The target is an HTH cro/C1-type domain-containing protein: MRTANEIVSKLKEHQPSTPSKWRENAEWRMANKPWLRYSQRIAMMMLDRMEELHMSQKQLAELMGCSQQYVSKVLKGQENLSLETLSKIERCLNLQIISEPVMV

The starting antibody Fv, with heavy (HC) and light (LC) chains each numbered sequentially: VH: QVQLVQSGAEVKKPGASVKVSCKASGYNFAIAFMHWVRQAPGQGLEWMGYIVPLADITKYNEKFKGKATMTSDTSASTAYMELSSLRSDDTAVYYCARQELGNDSALDYWGQGTTVTVSS VL: DIVMTQSPSTLSASVGDRVTITCKASQSVEDYLAWYQQKPGKAPKLLISDASSLESGVPSRFSGSGSGTEFTLTISSLQPDDFATYFCQQNLTGTLTFGQGTKLEIK

A model of the two together, with the target as the first chain:
Amino acid sequence: MRTANEIVSKLKEHQPSTPSKWRENAEWRMANKPWLRYSQRIAMMMLDRMEELHMSQKQLAELMGCSQQYVSKVLKGQENLSLETLSKIERCLNLQIISEPVMV
Amino acid sequence: QVQLVQSGAEVKKPGASVKVSCKASGYNFAIAFMHWVRQAPGQGLEWMGYIVPLADITKYNEKFKGKATMTSDTSASTAYMELSSLRSDDTAVYYCARQELGNDSALDYWGQGTTVTVSS
Amino acid sequence: DIVMTQSPSTLSASVGDRVTITCKASQSVEDYLAWYQQKPGKAPKLLISDASSLESGVPSRFSGSGSGTEFTLTISSLQPDDFATYFCQQNLTGTLTFGQGTKLEIK
């Protein structure tokens, strides 16, 4: 299972940014929007699966019924994803993201 | 090597149905688009739709909605297309054709075609 | 629907000729365009993907060019094996349409 640092490193690989500001912005987002770690982890799962399948962003957008621009935004790991969008991602990439709730 | 082998020729009467099969080998059947394309005698190519077996997603040309039903059996690496309520103008050669994931434009491998003849 | 119009519908040519077939789209399809060769009684064979990318095993005398709404397939020096029908096809949105075909005949 990937750590938060590994997820951030993978997402940086797919998004150009200035080196001096990128780390500071990522740390602020993790501290102030704790749900972002889920968005970033989901984006990583999507990127890994798309690489495995050789699926293009155009093809994923087509299968999800959305724009390629929206797929690109989701893959940046900063979108607050709806359950509806998660369900589409699971179907189109044959992933399991949502699991049965557990009482702790 | 990739190969698509289709079921044999069919002769049908108007009002009947037919189910054409396309057995794939040489690649992972589930992770590609499988298209169906028809060609009436002496005519050009007409896209009918596709199925993506991994997600069980289909897309139909509007012209063939209600006429064609596309399914797949991943365990048999086989795609199917059923045509219902056949008419004489459904007489054509029906091809299956693969679109590889990562290829955004083209159908790289085609089946040999299945001739469906509808006559009284 | 995106309409693909080929010209000419029939082309007569001799071995060694340079042949050009044109495909026009009713709206931009960017470079999501493919070219196919079909011989009588046979399935189409992919020649060109992405408007200009030559498929593996296709002779280098075949080339494709264009983007947006106008595309060409060129055969630089026609060979006997090249007499066939040629189709263009667009895939801008996953709804495919084909041109009506160009029959290339021996003169």

All structures and binding effects here are computed rather than measured.

Step 1. How does the HC Y50I + HC L54A + LC Y32N variant bind compared with the starting design, our initial template?

Result: It is predicted to bind far more weakly. In the template, HC Y50 hydrogen-bonds to target E62, HC L54 rests against target N94, and LC Y32 lies against target K58. All three side chains shrink, plausibly removing useful surface, but the variant cannot be placed reliably on the target.

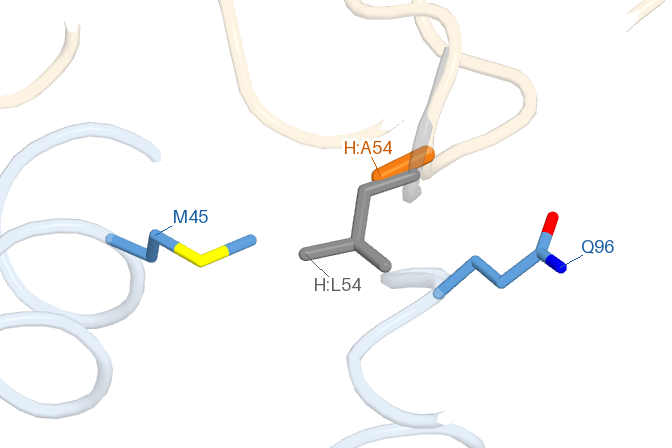
HC L54A near target M45 and Q96, with the old binder overlaid on the new pose; old side chains are gray, new ones orange and target residues blue. Each close-up shows one of several predicted models, with close polar atoms joined by dashes; some don't hold up in repeat predictions, and the text doesn't count them.

Step 2. If the template acquires HC L101M, which way does binding move?

Result: Upward, by prediction. In CDR-H3, the leucine packs against target L53 and M55, whereas methionine meets target H54 and M55. Its longer, flexible side chain may suit this loop while remaining nonpolar. The variant becomes the template.

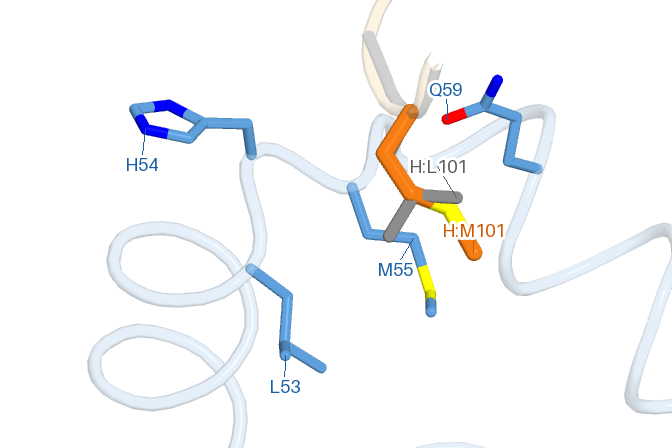
HC L101M with target L53, H54, M55 and Q59.

Step 3. Is HC I31V + HC E100A + HC M101L + HC N103S a stronger or weaker candidate?

Result: Much weaker, the prediction suggests. In the template, HC I31 touches target L53, HC M101 touches target H54 and M55, and HC E100 and N103 make backbone hydrogen bonds with target Q59. No dependable structure shows what replaces these contacts, and the template stays.

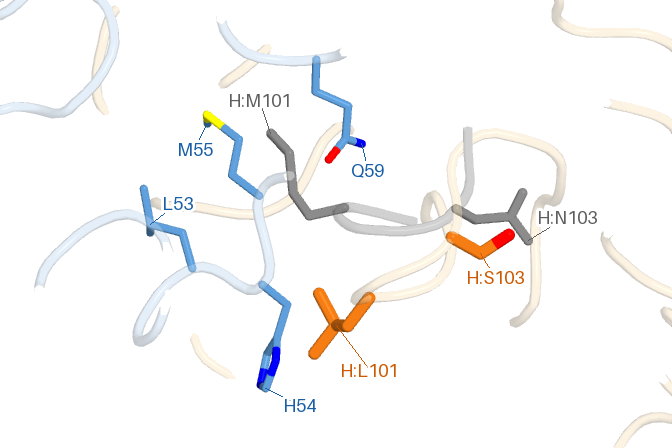
HC M101L + HC N103S with target L53, H54, M55 and Q59.

Step 4. Would you expect HC F33Y + HC D56W + HC M101S to help engage the target?

Result: No, it is predicted to hinder engagement. HC Y33 still packs against target Q59 and L63 and adds a hydrogen bond to target E62, while HC W56 keeps the backbone bond to target R91. HC S101 trades packing for hydrogen bonds to target Q59 and the backbone of target L53 and H54.

Elsewhere, LC G94 gains a backbone bond to target E62, HC Y50 loses its bond there, and HC E100 and N103 lose theirs to target Q59. The new polar contacts may not repay these losses. The mutations are dropped.

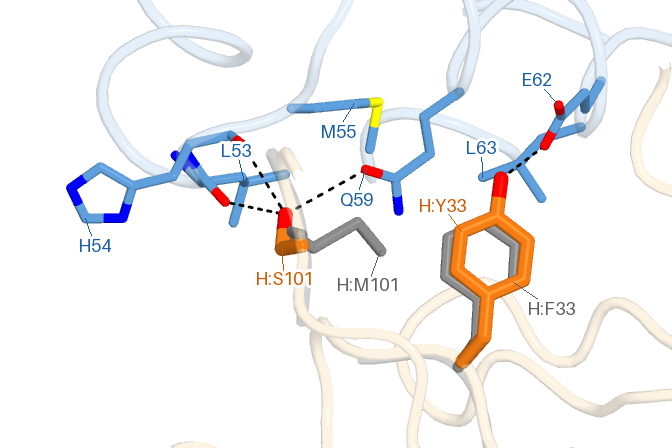
HC M101S + HC F33Y with target L53, H54, M55, Q59, E62 and L63.

Step 5. Tighter or looser binding after HC I31K?

Result: Neither, really, as modelled. Lysine lies against target L53 as isoleucine does, presumably using its hydrocarbon stem. HC Y50 loses its hydrogen bond to target E62, so that bond may be dispensable here. The template keeps isoleucine.

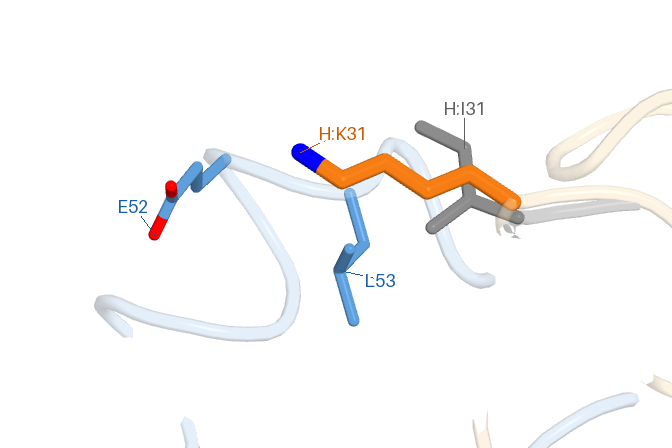
HC I31K with target E52 and L53.

Step 6. How does HC I31V + HC L54W + HC M101Q + HC D104S bind compared with the template?

Result: Far more weakly, by computation. The mutations alter residues that pack against target L53, H54, M55 and N94, and replace HC D104, which hydrogen-bonds to target S56 and K58. The new binding geometry is too uncertain to single out a cause, and nothing is kept.

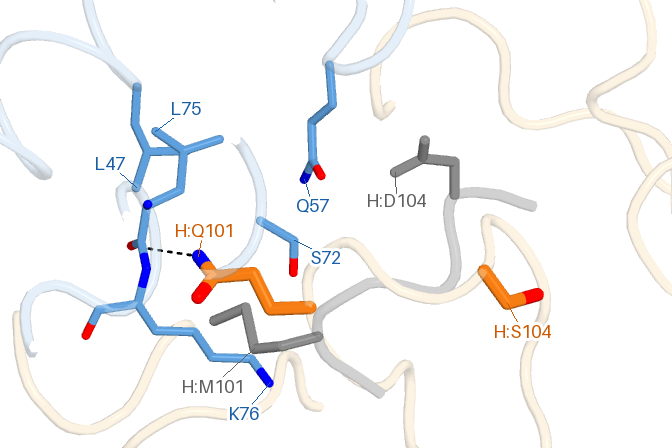
HC M101Q + HC D104S near target L47, Q57, S72, L75 and K76, with the old binder overlaid on the new pose.

Step 7. If the template acquires HC I31A + HC V52L + HC M101L + LC E30G, where does binding go?

Result: Downward, by prediction. HC A31 only grazes target L53, while the larger HC L52 packs more fully against target L63. HC L101 returns to target L53 and M55, and LC position 30 has no lasting contact either way. LC G94 replaces HC Y50 as a hydrogen-bond partner of target E62. Reduced packing at HC position 31 may contribute, though it is not isolated. The template stands.

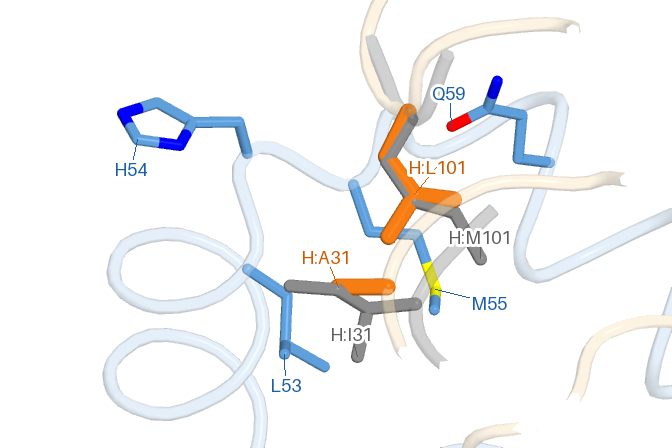
HC M101L + HC I31A with target L53, H54, M55 and Q59.

Step 8. Does HC Q99T make a stronger or weaker candidate?

Result: A weaker one, as predicted. Both glutamine and threonine merely brush target Q59, so the contacts do not explain the decline. Glutamine stays.

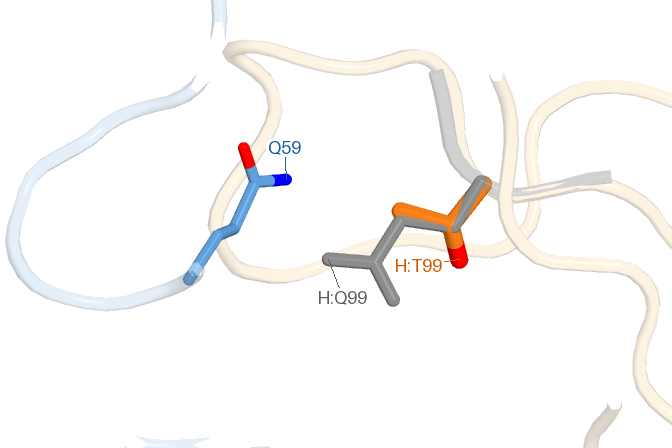
HC Q99T with target Q59.

Step 9. Should HC Y50F + HC G102D + HC D104S + LC N91S help the binder engage?

Result: No, it is expected to hinder binding severely. Phenylalanine lacks the hydroxyl that HC Y50 offers target E62. In the template, HC G102 makes backbone bonds with target H54 and Q59, a close approach that may need glycine, while HC D104 and LC N91 both bond to target K58. No trustworthy pose emerges, and the variant is set aside.

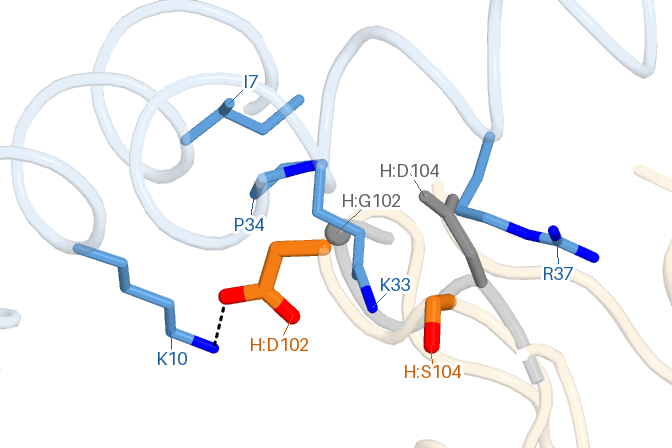
HC G102D + HC D104S near target I7, K10, K33, P34 and R37, with the old binder overlaid on the new pose.

Step 10. Tighter or looser binding after HC N103R?

Result: Much looser, as modelled. The backbone hydrogen bond to target Q59 survives, leaving the loss unexplained by contacts. Arginine's bulk or positive charge may sit poorly in this part of CDR-H3. Asparagine stays.

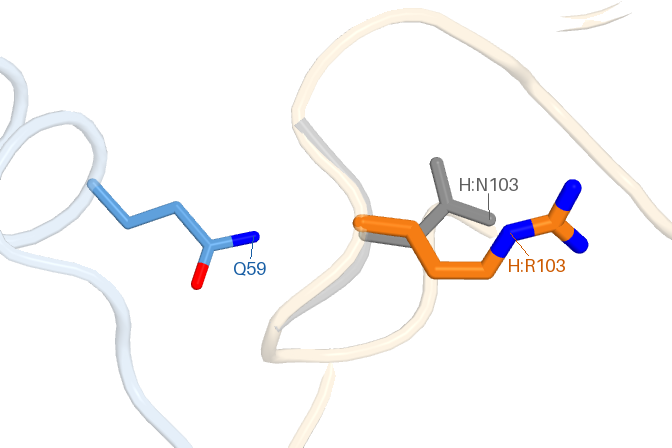
HC N103R with target Q59.

Step 11. How does HC I31E + HC M101L + LC L92V bind compared with the template?

Result: It is predicted to bind more tightly. HC E31 keeps the packing against target L53, HC L101 exchanges target H54 for L53 while retaining M55, and LC position 92 still only skims target K58.

Elsewhere, HC K59 gains a salt bridge to target E62, while HC I57 loses its packing with target R91 and HC D104 its backbone bond to target K58. The charge pair may outweigh those losses, but no single mutation can take the credit. All three enter the template.

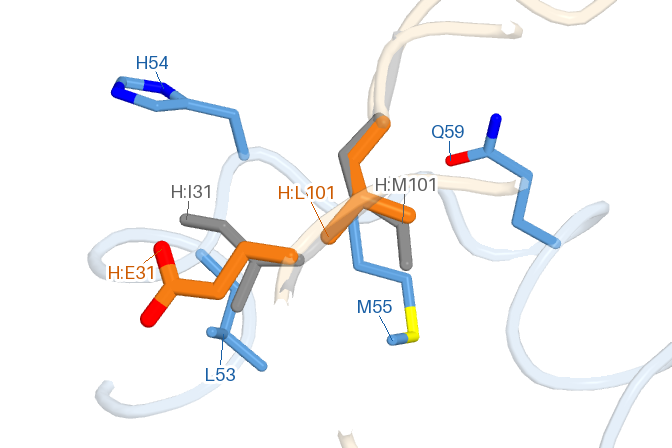
HC M101L + HC I31E with target L53, H54, M55 and Q59.

Step 12. If the template acquires HC F33K + HC L54Y + HC A55E + HC I57E, which way does binding move?

Result: Sharply downward, by prediction. In the template, HC F33 and I57 cover target L63, HC L54 meets target L53 and N94, and HC A55 sits against target R91. Three new charges probably suit this nonpolar packing badly, though the variant's placement is unresolved. None of the mutations is kept.

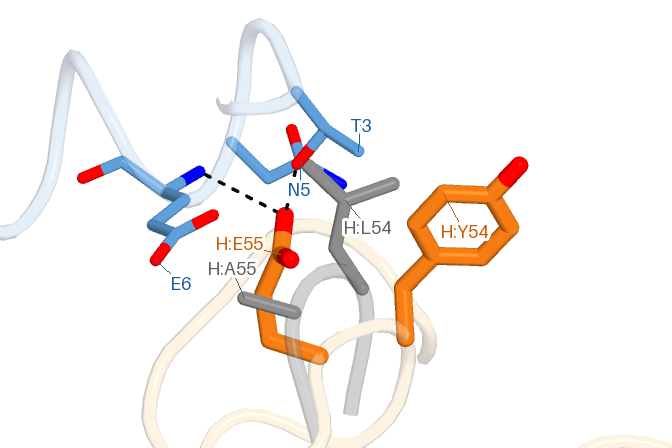
HC L54Y + HC A55E near target T3, N5 and E6, with the old binder overlaid on the new pose.

Step 13. Is HC Q99G + HC S105T + LC V92Y a stronger or weaker candidate?

Result: Far weaker, the computation suggests. HC Q99 and LC V92 only graze target Q59 and K58, respectively, and HC S105 has no persistent partner. These sparse contacts do not explain the loss, and the variant gives no reliable complex. Altered loop shape is one possibility. The template is unchanged.

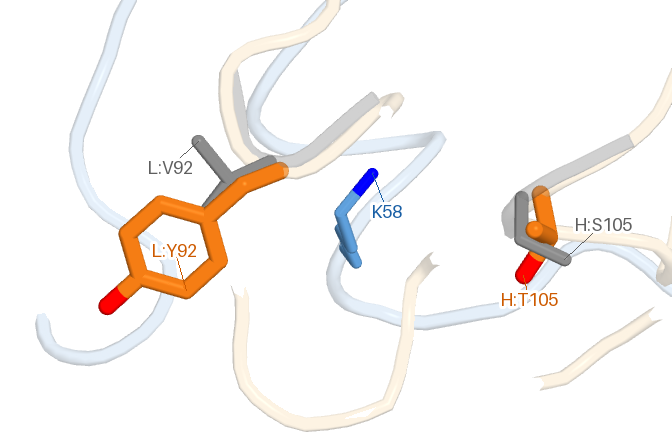
LC V92Y + HC S105T with target K58.

Step 14. Would you expect HC L101G + HC N103R + HC D104Q + LC N91T to help engagement?

Result: No, predicted binding falls steeply. Glycine removes the side chain covering target L53 and M55, and the other mutations change hydrogen-bond partners of target Q59, S56 and K58. The new contacts are uncertain, but HC N103R is a suspect, given its effect alone in step 10. The variant is dropped.

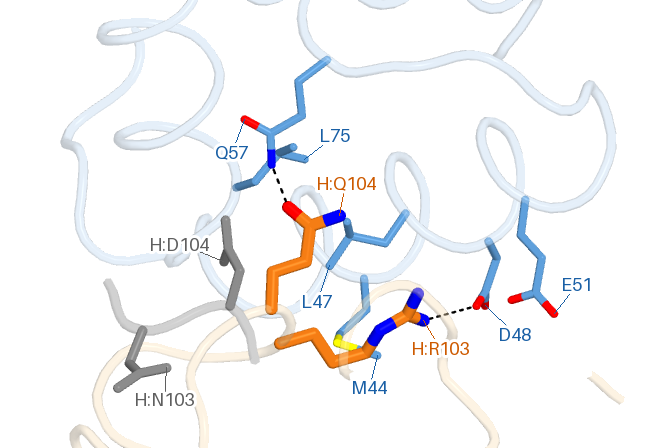
HC D104Q + HC N103R near target M44, L47, D48, E51, Q57 and L75, with the old binder overlaid on the new pose.

Step 15. Tighter or looser binding after HC F33W + HC D104E + LC G94A?

Result: Much looser, as computed. In the template, HC F33 fits against target Q59 and L63, HC D104 engages target S56 and K58, and LC G94 lightly touches target E62. Each replacement is chemically similar but larger, so crowding is plausible, though there is no dependable pose to check. The template stays.

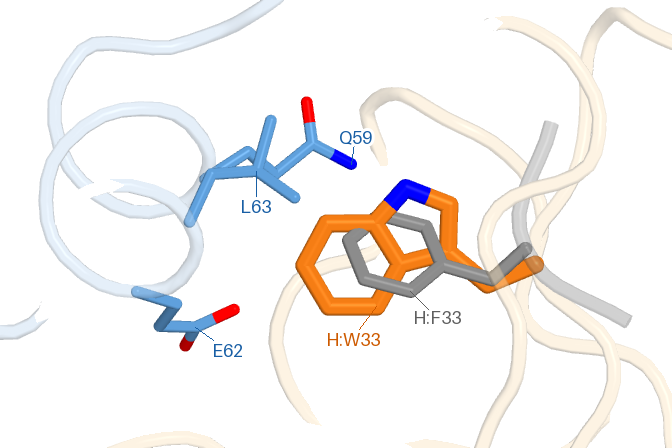
HC F33W with target Q59, E62 and L63.

Step 16. How does HC V52F + HC A55S + HC E100R + LC V92D bind compared with the template?

Result: More tightly, by prediction. The ring of HC F52 reaches target M55 as well as L63. HC S55 keeps the packing against target R91 and, now bearing a hydroxyl, bonds to the backbone of target R91 and C92. HC R100 preserves the backbone bond to target Q59 despite the charge reversal.

LC D92 turns a glancing contact with target K58 into a backbone hydrogen bond, and its negative charge may also suit that lysine. HC I57 regains its packing with target R91. Any of these changes could contribute, and all four mutations are kept.

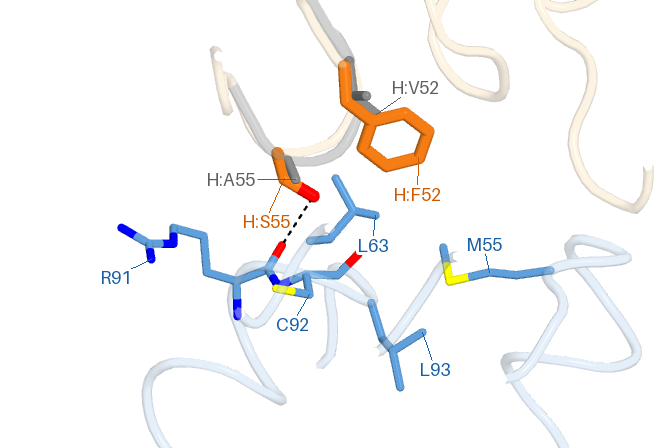
HC A55S + HC V52F with target M55, L63, R91, C92 and L93.

The best design overall is that of step 16: VH: QVQLVQSGAEVKKPGASVKVSCKASGYNFAEAFMHWVRQAPGQGLEWMGYIFPLSDITKYNEKFKGKATMTSDTSASTAYMELSSLRSDDTAVYYCARQRLGNDSALDYWGQGTTVTVSS VL: DIVMTQSPSTLSASVGDRVTITCKASQSVEDYLAWYQQKPGKAPKLLISDASSLESGVPSRFSGSGSGTEFTLTISSLQPDDFATYFCQQNDTGTLTFGQGTKLEIK

It differs from the start by HC I31E + HC V52F + HC A55S + HC E100R + LC L92D and is predicted to bind far better, with a confidently modelled interface.

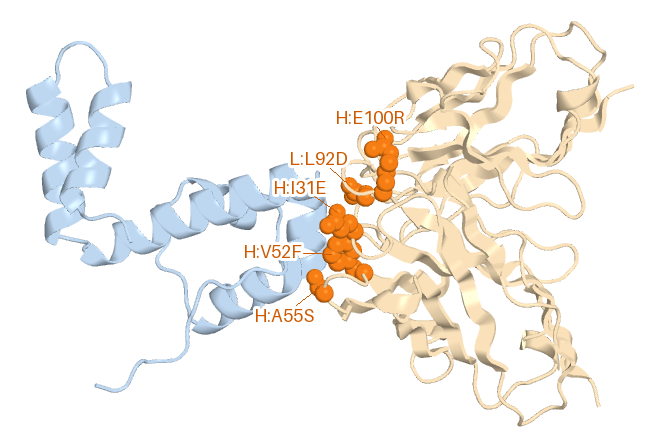
The whole final complex, with the target pale blue, the binder pale orange and side chains that differ from the start as orange spheres.

The predictions favor nonpolar cover for target L53, M55 and L63: phenylalanine at HC 33 and 52, leucine at HC 54, isoleucine at HC 57, and leucine or methionine at HC 101. HC 31 appears to accept either charge if its side chain reaches target L53.

Around that patch, they favor polar partners: HC S55 for the backbone of target R91 and C92, HC Y50 and K59 for target E62, and HC D104 for target S56. Target K58 is met by the ring of LC Y32 and by backbone bonds with LC N91 and D92. HC 100, G102 and N103 hold target Q59 through backbone bonds, so the shape of CDR-H3 probably matters.

The clearest mutations to avoid are HC N103R and HC Q99T, each predicted to weaken binding alone. With less certainty, since the evidence comes from combinations, the predictions also disfavor charging the residues that cover target L63, shrinking HC 101, and replacing HC G102 or D104.